# Substitutions in a minibinder against 5'-nucleotidase SurE

The target was the 5'-nucleotidase SurE from Treponema pallidum.

Target sequence: MRILLTNDDGYQAAGIRALHAALKAAPEGYEVTVVAPDRDRSAVSHGITTLEPVTVKEVEPGIWSCSGTPVDCVNRALRQVCVGTPPDVVVSGINEGENLGTDIVFSGTVAAARQAVMYGIAGIAASLLPVSDFGTGCRFQALARFVARHVRALAALSSEDVLVNINARSAQAYARACYARVASSDI

Starting binder sequence: SWREFLASLGVKGVLALTIILDEDDDDDDEVVTVAVVTNEDGDEFRITITFNDDNKATYEVEQ

The two are predicted to dock like this:
Amino acid sequence: MRILLTNDDGYQAAGIRALHAALKAAPEGYEVTVVAPDRDRSAVSHGITTLEPVTVKEVEPGIWSCSGTPVDCVNRALRQVCVGTPPDVVVSGINEGENLGTDIVFSGTVAAARQAVMYGIAGIAASLLPVSDFGTGCRFQALARFVARHVRALAALSSEDVLVNINARSAQAYARACYARVASSDI
Amino acid sequence: SWREFLASLGVKGVLALTIILDEDDDDDDEVVTVAVVTNEDGDEFRITITFNDDNKATYEVEQ
């Protein structure tokens, strides 16, 4: 299974690094490619770059920086980095901050998953809700493990017209989903 | 099928299936989520999604 990772926080952000590590450690032997922004691109919605070139650069084996938006990252991955070997799923995250309700329309994290679905590729977005934790920092590892454990099942819930949007509270482990909702992701 | 069910809801454009995860009290072999969806006619559907250890999901629809 080929997995494309992206985000809107940038390729060095803790959330995507945790997700990459968890997927690489999975016994299924996933083929993981990262194409992510060179800097934070929060709140760009489904923006694309049209006035200047979008460039990609391999900064580590299988990890690429992109000069554009999260959607530009998906487009460059499909047209340059993964030509002839398209991903089976795009996973965008893990975002520091929730993407719920009307925020889904404006989220670069969700927009990357939407772009994948528009290309007929499974799309998953993952976000960690900001909570104040005493001395614990952000707990990306638990959600990263959940996604890595279930990525095939999550991708199967995605279709030509459905992206999967995961939001998690900070926790040590996740055993149950508390709530799910189906809604339009478009304006 | 799952795809056919979602299409029957009559929602246009790209849908977001939003799943909210929270910590559970250590009963941790399966992840179960319940979605409530409403079609264009106002009918409500309950969807139970179970994430299994085999990296697969199953679903049940209850109206």

All structures and outcomes here came from computed predictions of the interface, with no affinities measured.

## Candidate 1: Glu23Gly

Glu23Gly left the binder neither more nor less potent in predicted binding. The loop glutamate had rested against target Ala171, while glycine only grazed that residue and nearby Ala173 and Tyr174. The side chain apparently contributed little. The starting design remained the parent, the best design so far.

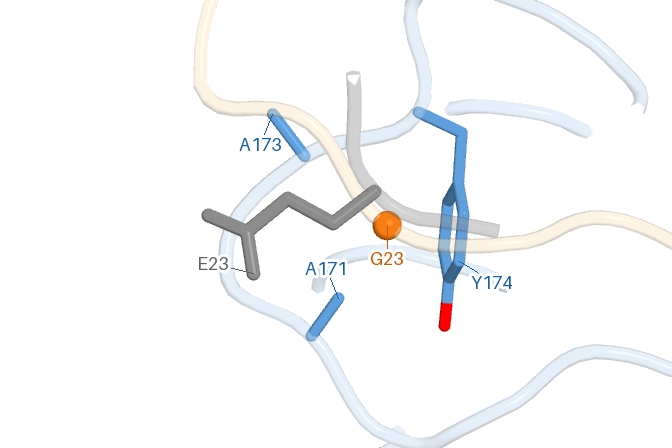
Glu23Gly near target Ala171, Ala173 and Tyr174, with the old side chain gray, the new one orange and target residues blue. In every panel, a dashed line is a polar contact in that particular model; the text goes by what most predictions agree on, which may be fewer bonds.

## Candidate 2: Leu17Gln

With Leu17Gln, the binder was predicted to hold the target less firmly. Leu17, in the binder's first strand, packed against target Leu157 and made backbone hydrogen bonds to target Leu163 and Asn165. The variant could not be placed reliably, but a polar amide probably suited this greasy spot poorly.

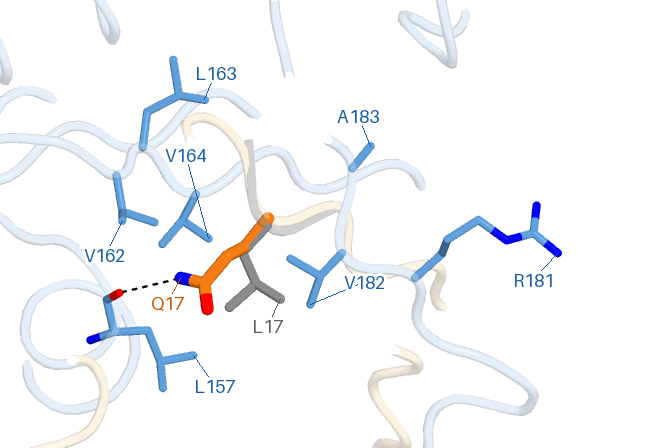
Leu17Gln beside target Leu157, Val162, Leu163 and Val164.

## Candidate 3: Leu17Ser

The modelled interaction of the Leu17Ser variant lost strength against the parent. Again, no dependable pose emerged. Serine is small and polar, so it probably could not replace leucine's hydrophobic contact with target Leu157. The binder kept Leu17.

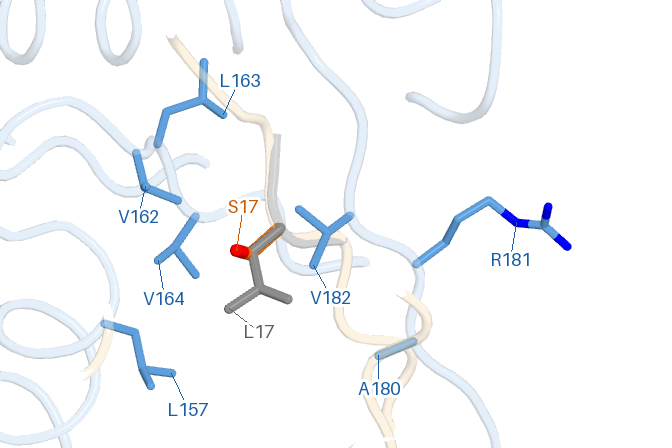
Leu17Ser with target Leu157, Leu163 and Val182.

## Candidate 4: Ile20Ser + Asp22Ser

Ile20Ser + Asp22Ser left predicted affinity about as it was. Binder Ser20 kept the backbone hydrogen bonds to target Cys178 and Tyr179 but lost isoleucine's packing against target Leu100 and Tyr179. In the following loop, binder Ser22 gave up aspartate's salt bridge to target Arg169. Backbone pairing may have mattered more here than these side chains. Neither substitution was kept.

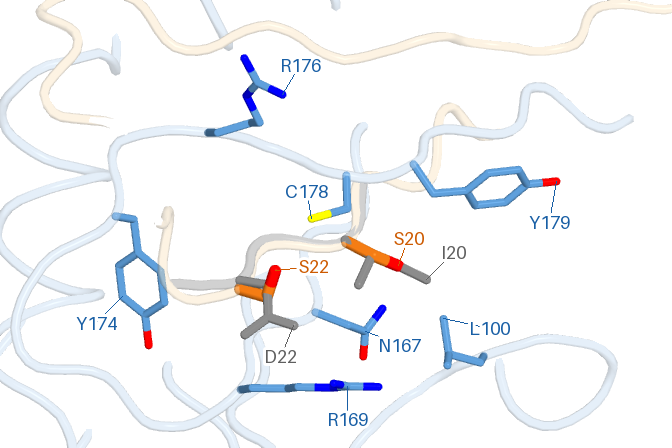
Ile20Ser + Asp22Ser among target Leu100, Arg169, Cys178 and Tyr179.

## Candidate 5: Ile49Leu

Ile49Leu made no real difference to the binder's computed potency. Isoleucine in the third strand had leaned on target Leu157, which leucine only brushed. Both are hydrophobic and of the same size, which may explain the tolerance. The parent stayed unchanged.

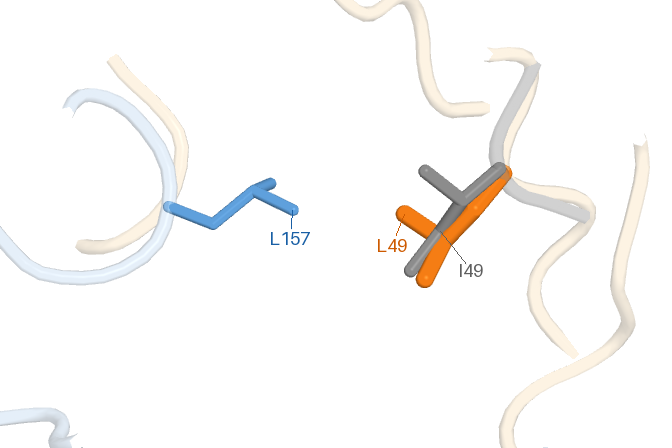
Ile49Leu next to target Leu157.

## Candidate 6: Ala16Gln + Asp25Ile

With Ala16Gln + Asp25Ile, the binder was expected to hold the target more firmly, and this became the parent. In the first strand, Gln16 kept alanine's contact with target Leu163 and its backbone bond to target Ala183, but no longer packed against target Ile104. Binder loop position 25 had no stable target contact before or after.

Nearby, binder Val14 gained packing against target Val162 and Val182 while losing its hydrogen bonds to target Ser185, and binder Leu15 gained a backbone bond to target Ala183. The strand may have settled more favorably, but neither substitution could be credited alone.

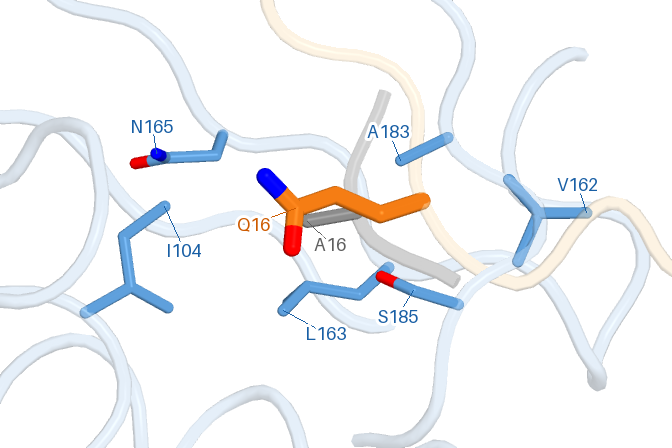
Ala16Gln with target Ile104, Leu163 and Ala183.

## Candidate 7: Leu17Tyr

The Leu17Tyr variant's predicted interaction was far weaker than the parent's. Its pose was too uncertain to interpret, but a bulky ring with a hydroxyl may not have fitted where leucine met target Leu157. Together with glutamine and serine, tyrosine suggested that this position needed both leucine's size and its nonpolar character.

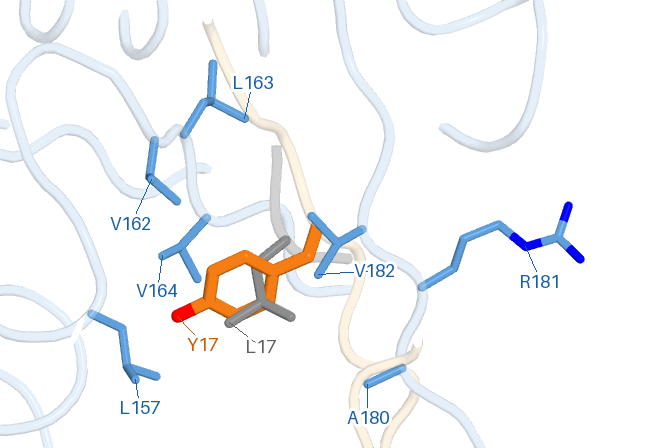
Leu17Tyr beside target Leu157, Val162, Val164 and Val182.

## Candidate 8: Asn55Gly

Asn55Gly weakened predicted affinity. Asn55, in the binder's fourth strand, had hydrogen bonded to target Tyr30 and to the backbone of target Arg152 and Ala153, while packing against target His150 and Arg152. Glycine retained only a backbone-to-backbone bond with Ala153. Losing the amide's network was the likely cost.

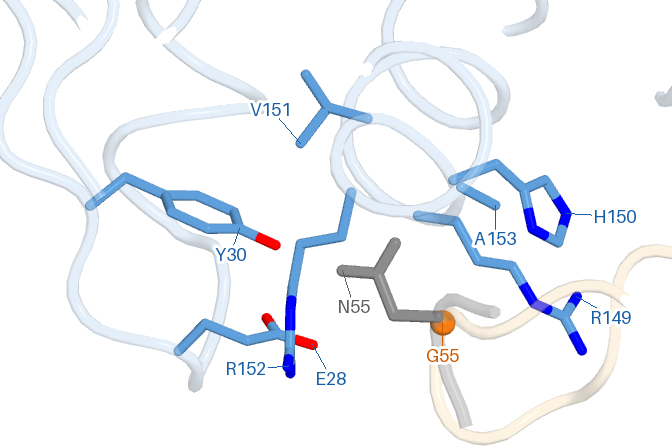
Asn55Gly near target Tyr30, His150, Arg152 and Ala153.

## Candidate 9: Asn55Arg

Asn55Arg rendered the binder less potent in the predictions. No trustworthy pose was available, but long, positively charged arginine would be unlikely to reproduce a short amide's hydrogen bonds, especially beside target Arg152. The parent kept Asn55.

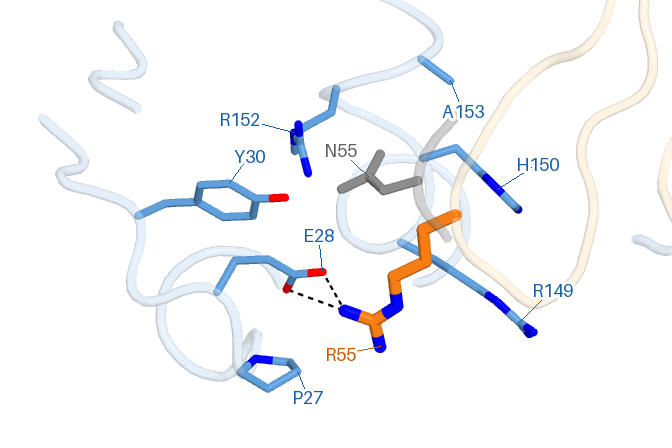
Asn55Arg near target Glu28, Tyr30, His150 and Arg152.

## Candidate 10: Asp29Trp + Val36Ile

With Asp29Trp + Val36Ile, the modelled binder held the target less firmly. Binder Asp29 had sat in a loop without lasting target contact, and Val36, in the second strand, had only skimmed target Ala180 and Val182. The variant's placement was uncertain, and these contacts did not explain the loss.

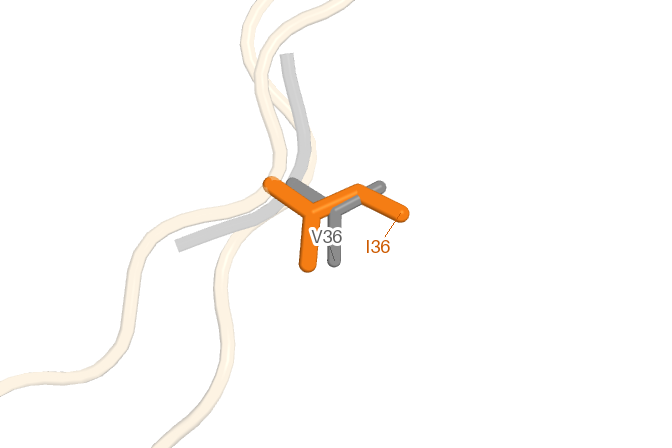
Val36Ile, with no target residue close enough to be drawn.

## Candidate 11: Thr33Ala

The Thr33Ala variant roughly kept the parent's computed interaction strength. The second-strand threonine had packed against target Ala177 and Ala180 and hydrogen bonded to the latter's backbone. Alanine hardly reached either, suggesting that those contacts were dispensable. It was not carried forward.

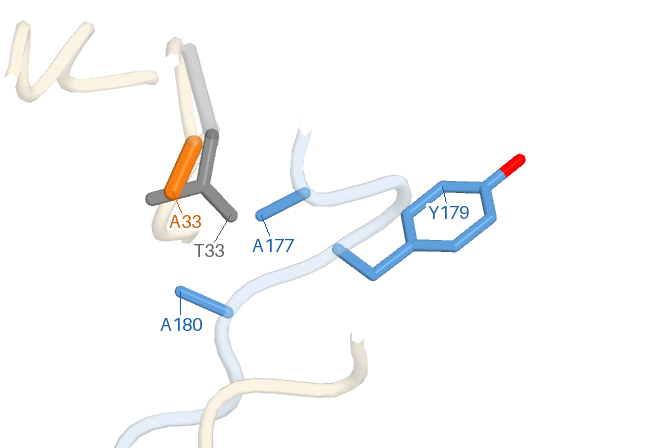
Thr33Ala with target Ala177, Tyr179 and Ala180.

## Candidate 12: Leu17Tyr + Leu21Ile

Leu17Tyr + Leu21Ile lowered expected affinity. Binder Leu17 had met target Leu157, while Leu21, further along the same strand, had nestled among target Phe146, Ile166, Ala168, Tyr174 and Ala177. The tyrosine was the likely problem, having caused a larger drop alone. Without a reliable pose, it was unclear why adding isoleucine lessened that drop. Both leucines stayed.

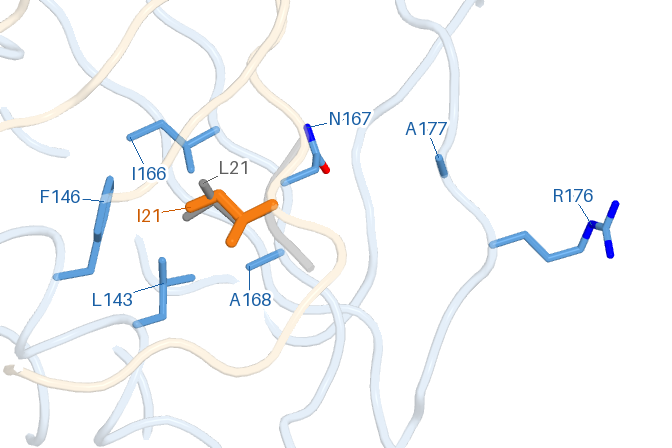
Leu21Ile among target Phe146, Ile166, Ala168 and Ala177.

## Candidate 13: Leu15Thr

Leu15Thr made the binder more potent in predicted binding and was carried forward. The first-strand leucine had packed against target Ser185 and Asp186, polar company for a hydrocarbon. Threonine kept the backbone bonds to target Leu163 and Ala183, still touched Ser185, and added a hydrogen bond to that serine's backbone.

A smaller side chain with a hydroxyl plausibly suited these neighbors better, although contacts also rearranged farther away, around target Cys178.

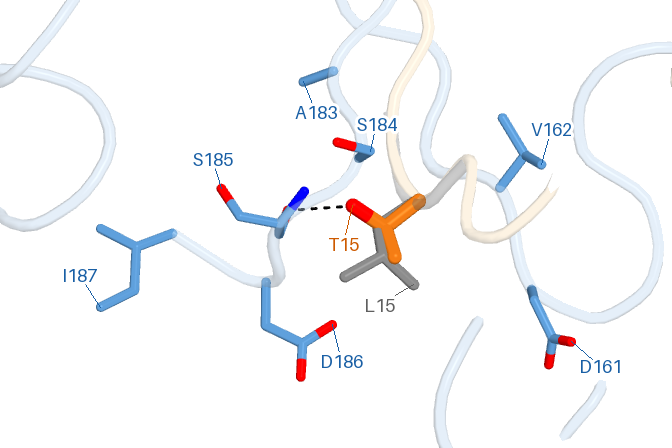
Leu15Thr beside target Ala183, Ser185 and Asp186.

## Candidate 14: Ile20Asn

With Ile20Asn, the binder was predicted to grip the target more firmly, making this the new parent. Binder Ile20 had formed a backbone bond with target Tyr179, whereas Asn20 only brushed target Asn167, and the pose shifted.

Binder Thr15 lost its hydrogen bonds to target Ala183 and Ser185. In exchange, binder Trp2 hydrogen bonded to the backbone of target Leu157, binder Ile19 packed against target Ile166, and binder Asp26 formed a salt bridge with target Arg145. The benefit probably came from this repositioning, since the asparagine itself touched so little.

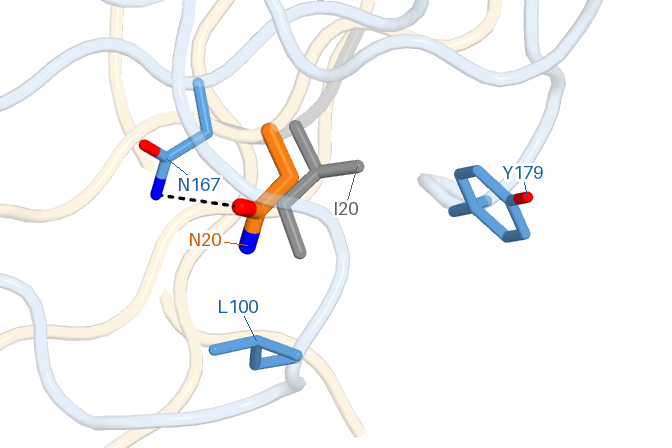
Ile20Asn with target Leu100, Asn167 and Tyr179.

## Candidate 15: Asp27Glu

The Asp27Glu variant lost a great deal of modelled interaction strength against the parent. The loop aspartate had scarcely contacted target Arg149. Glutamate, one carbon longer, formed a salt bridge with target Arg145, packed against target Ala173 and made a backbone hydrogen bond to Arg149.

However, the pose moved. Binder Asp26 lost its own bridge to Arg145, binder Trp2 lost its hydrogen bond to target Leu157, and binder Phe51 came off target Phe146. These losses apparently outweighed the local gains.

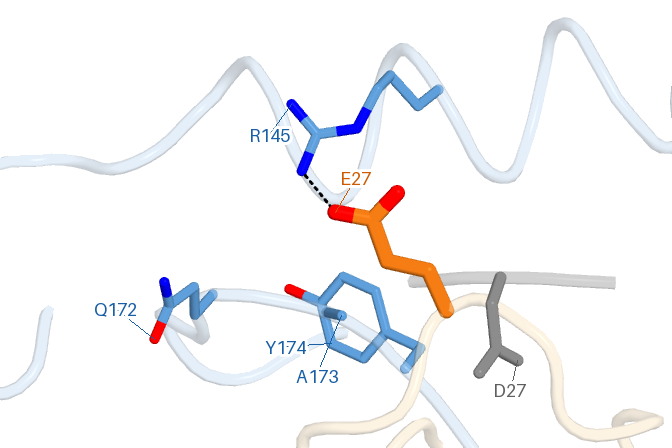
Asp27Glu near target Arg145, Gln172, Ala173 and Tyr174.

## Candidate 16: Asp24Phe + Glu62Asp

Asp24Phe + Glu62Asp sharply weakened predicted affinity and was not kept. Both binder positions lay in loops. Asp24 had lightly touched target Arg176, phenylalanine found no consistent partner, and position 62 had none in either form.

The pose shifted, and although binder Leu21 gained contact with target Tyr174, the bridge from binder Asp26 to target Arg145 disappeared again. Disturbing the acidic loop was a plausible cause, but the two substitutions were not tested separately.

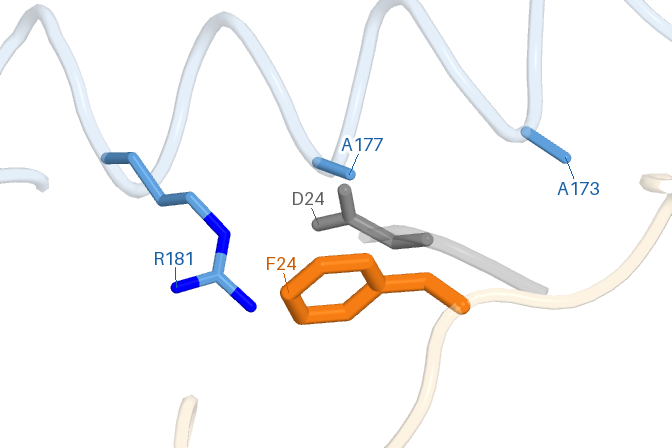
Asp24Phe, with the old binder laid onto the new pose, near target Ala173, Ala177 and Arg181.

## The final design

The best design was candidate 14, carrying Leu15Thr + Ala16Gln + Ile20Asn + Asp25Ile. Its predicted binding was far better than the starting design's, and its interface was modelled with confidence.

Final binder sequence: SWREFLASLGVKGVTQLTINLDEDIDDDDEVVTVAVVTNEDGDEFRITITFNDDNKATYEVEQ

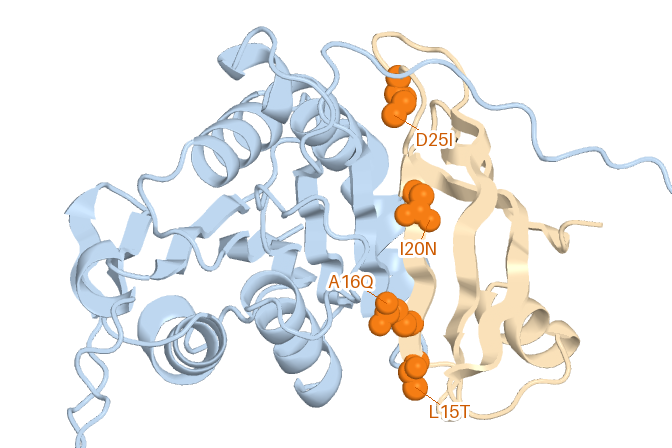
The final complex, with the target pale blue, the binder pale orange and side chains that differ from the start as orange spheres.

## What SurE wanted from a binder

The predictions favored a binder strand whose positions 15, 17, 19 and 21 paired through the backbone with the target strand from Leu163 to Arg169. Hydrophobic side chains flanked this pairing: binder Trp2, Leu17, Phe51 and Tyr59 gathered around target Leu157, and binder Leu21, Ile25, Val31 and Phe51 covered target Phe146. At binder position 17, leucine beat every smaller, polar or aromatic alternative tried.

Among polar binder residues, the predictions favored asparagine at 55 for its hydrogen bonds near target Tyr30, plus threonine at 15 and asparagine at 20. Gln16 and Ile25 were supported only as a pair. Charges were complementary too: binder Asp22 met target Arg169, binder Asp26 met target Arg145, binder Asp28 and Asp53 met target Arg149, and binder Arg3 met target Glu160.

The predictions argued against replacing binder Leu17 or Asn55, and against loop changes that displaced binder Asp26 from target Arg145, even one as mild as lengthening its neighbor from aspartate to glutamate.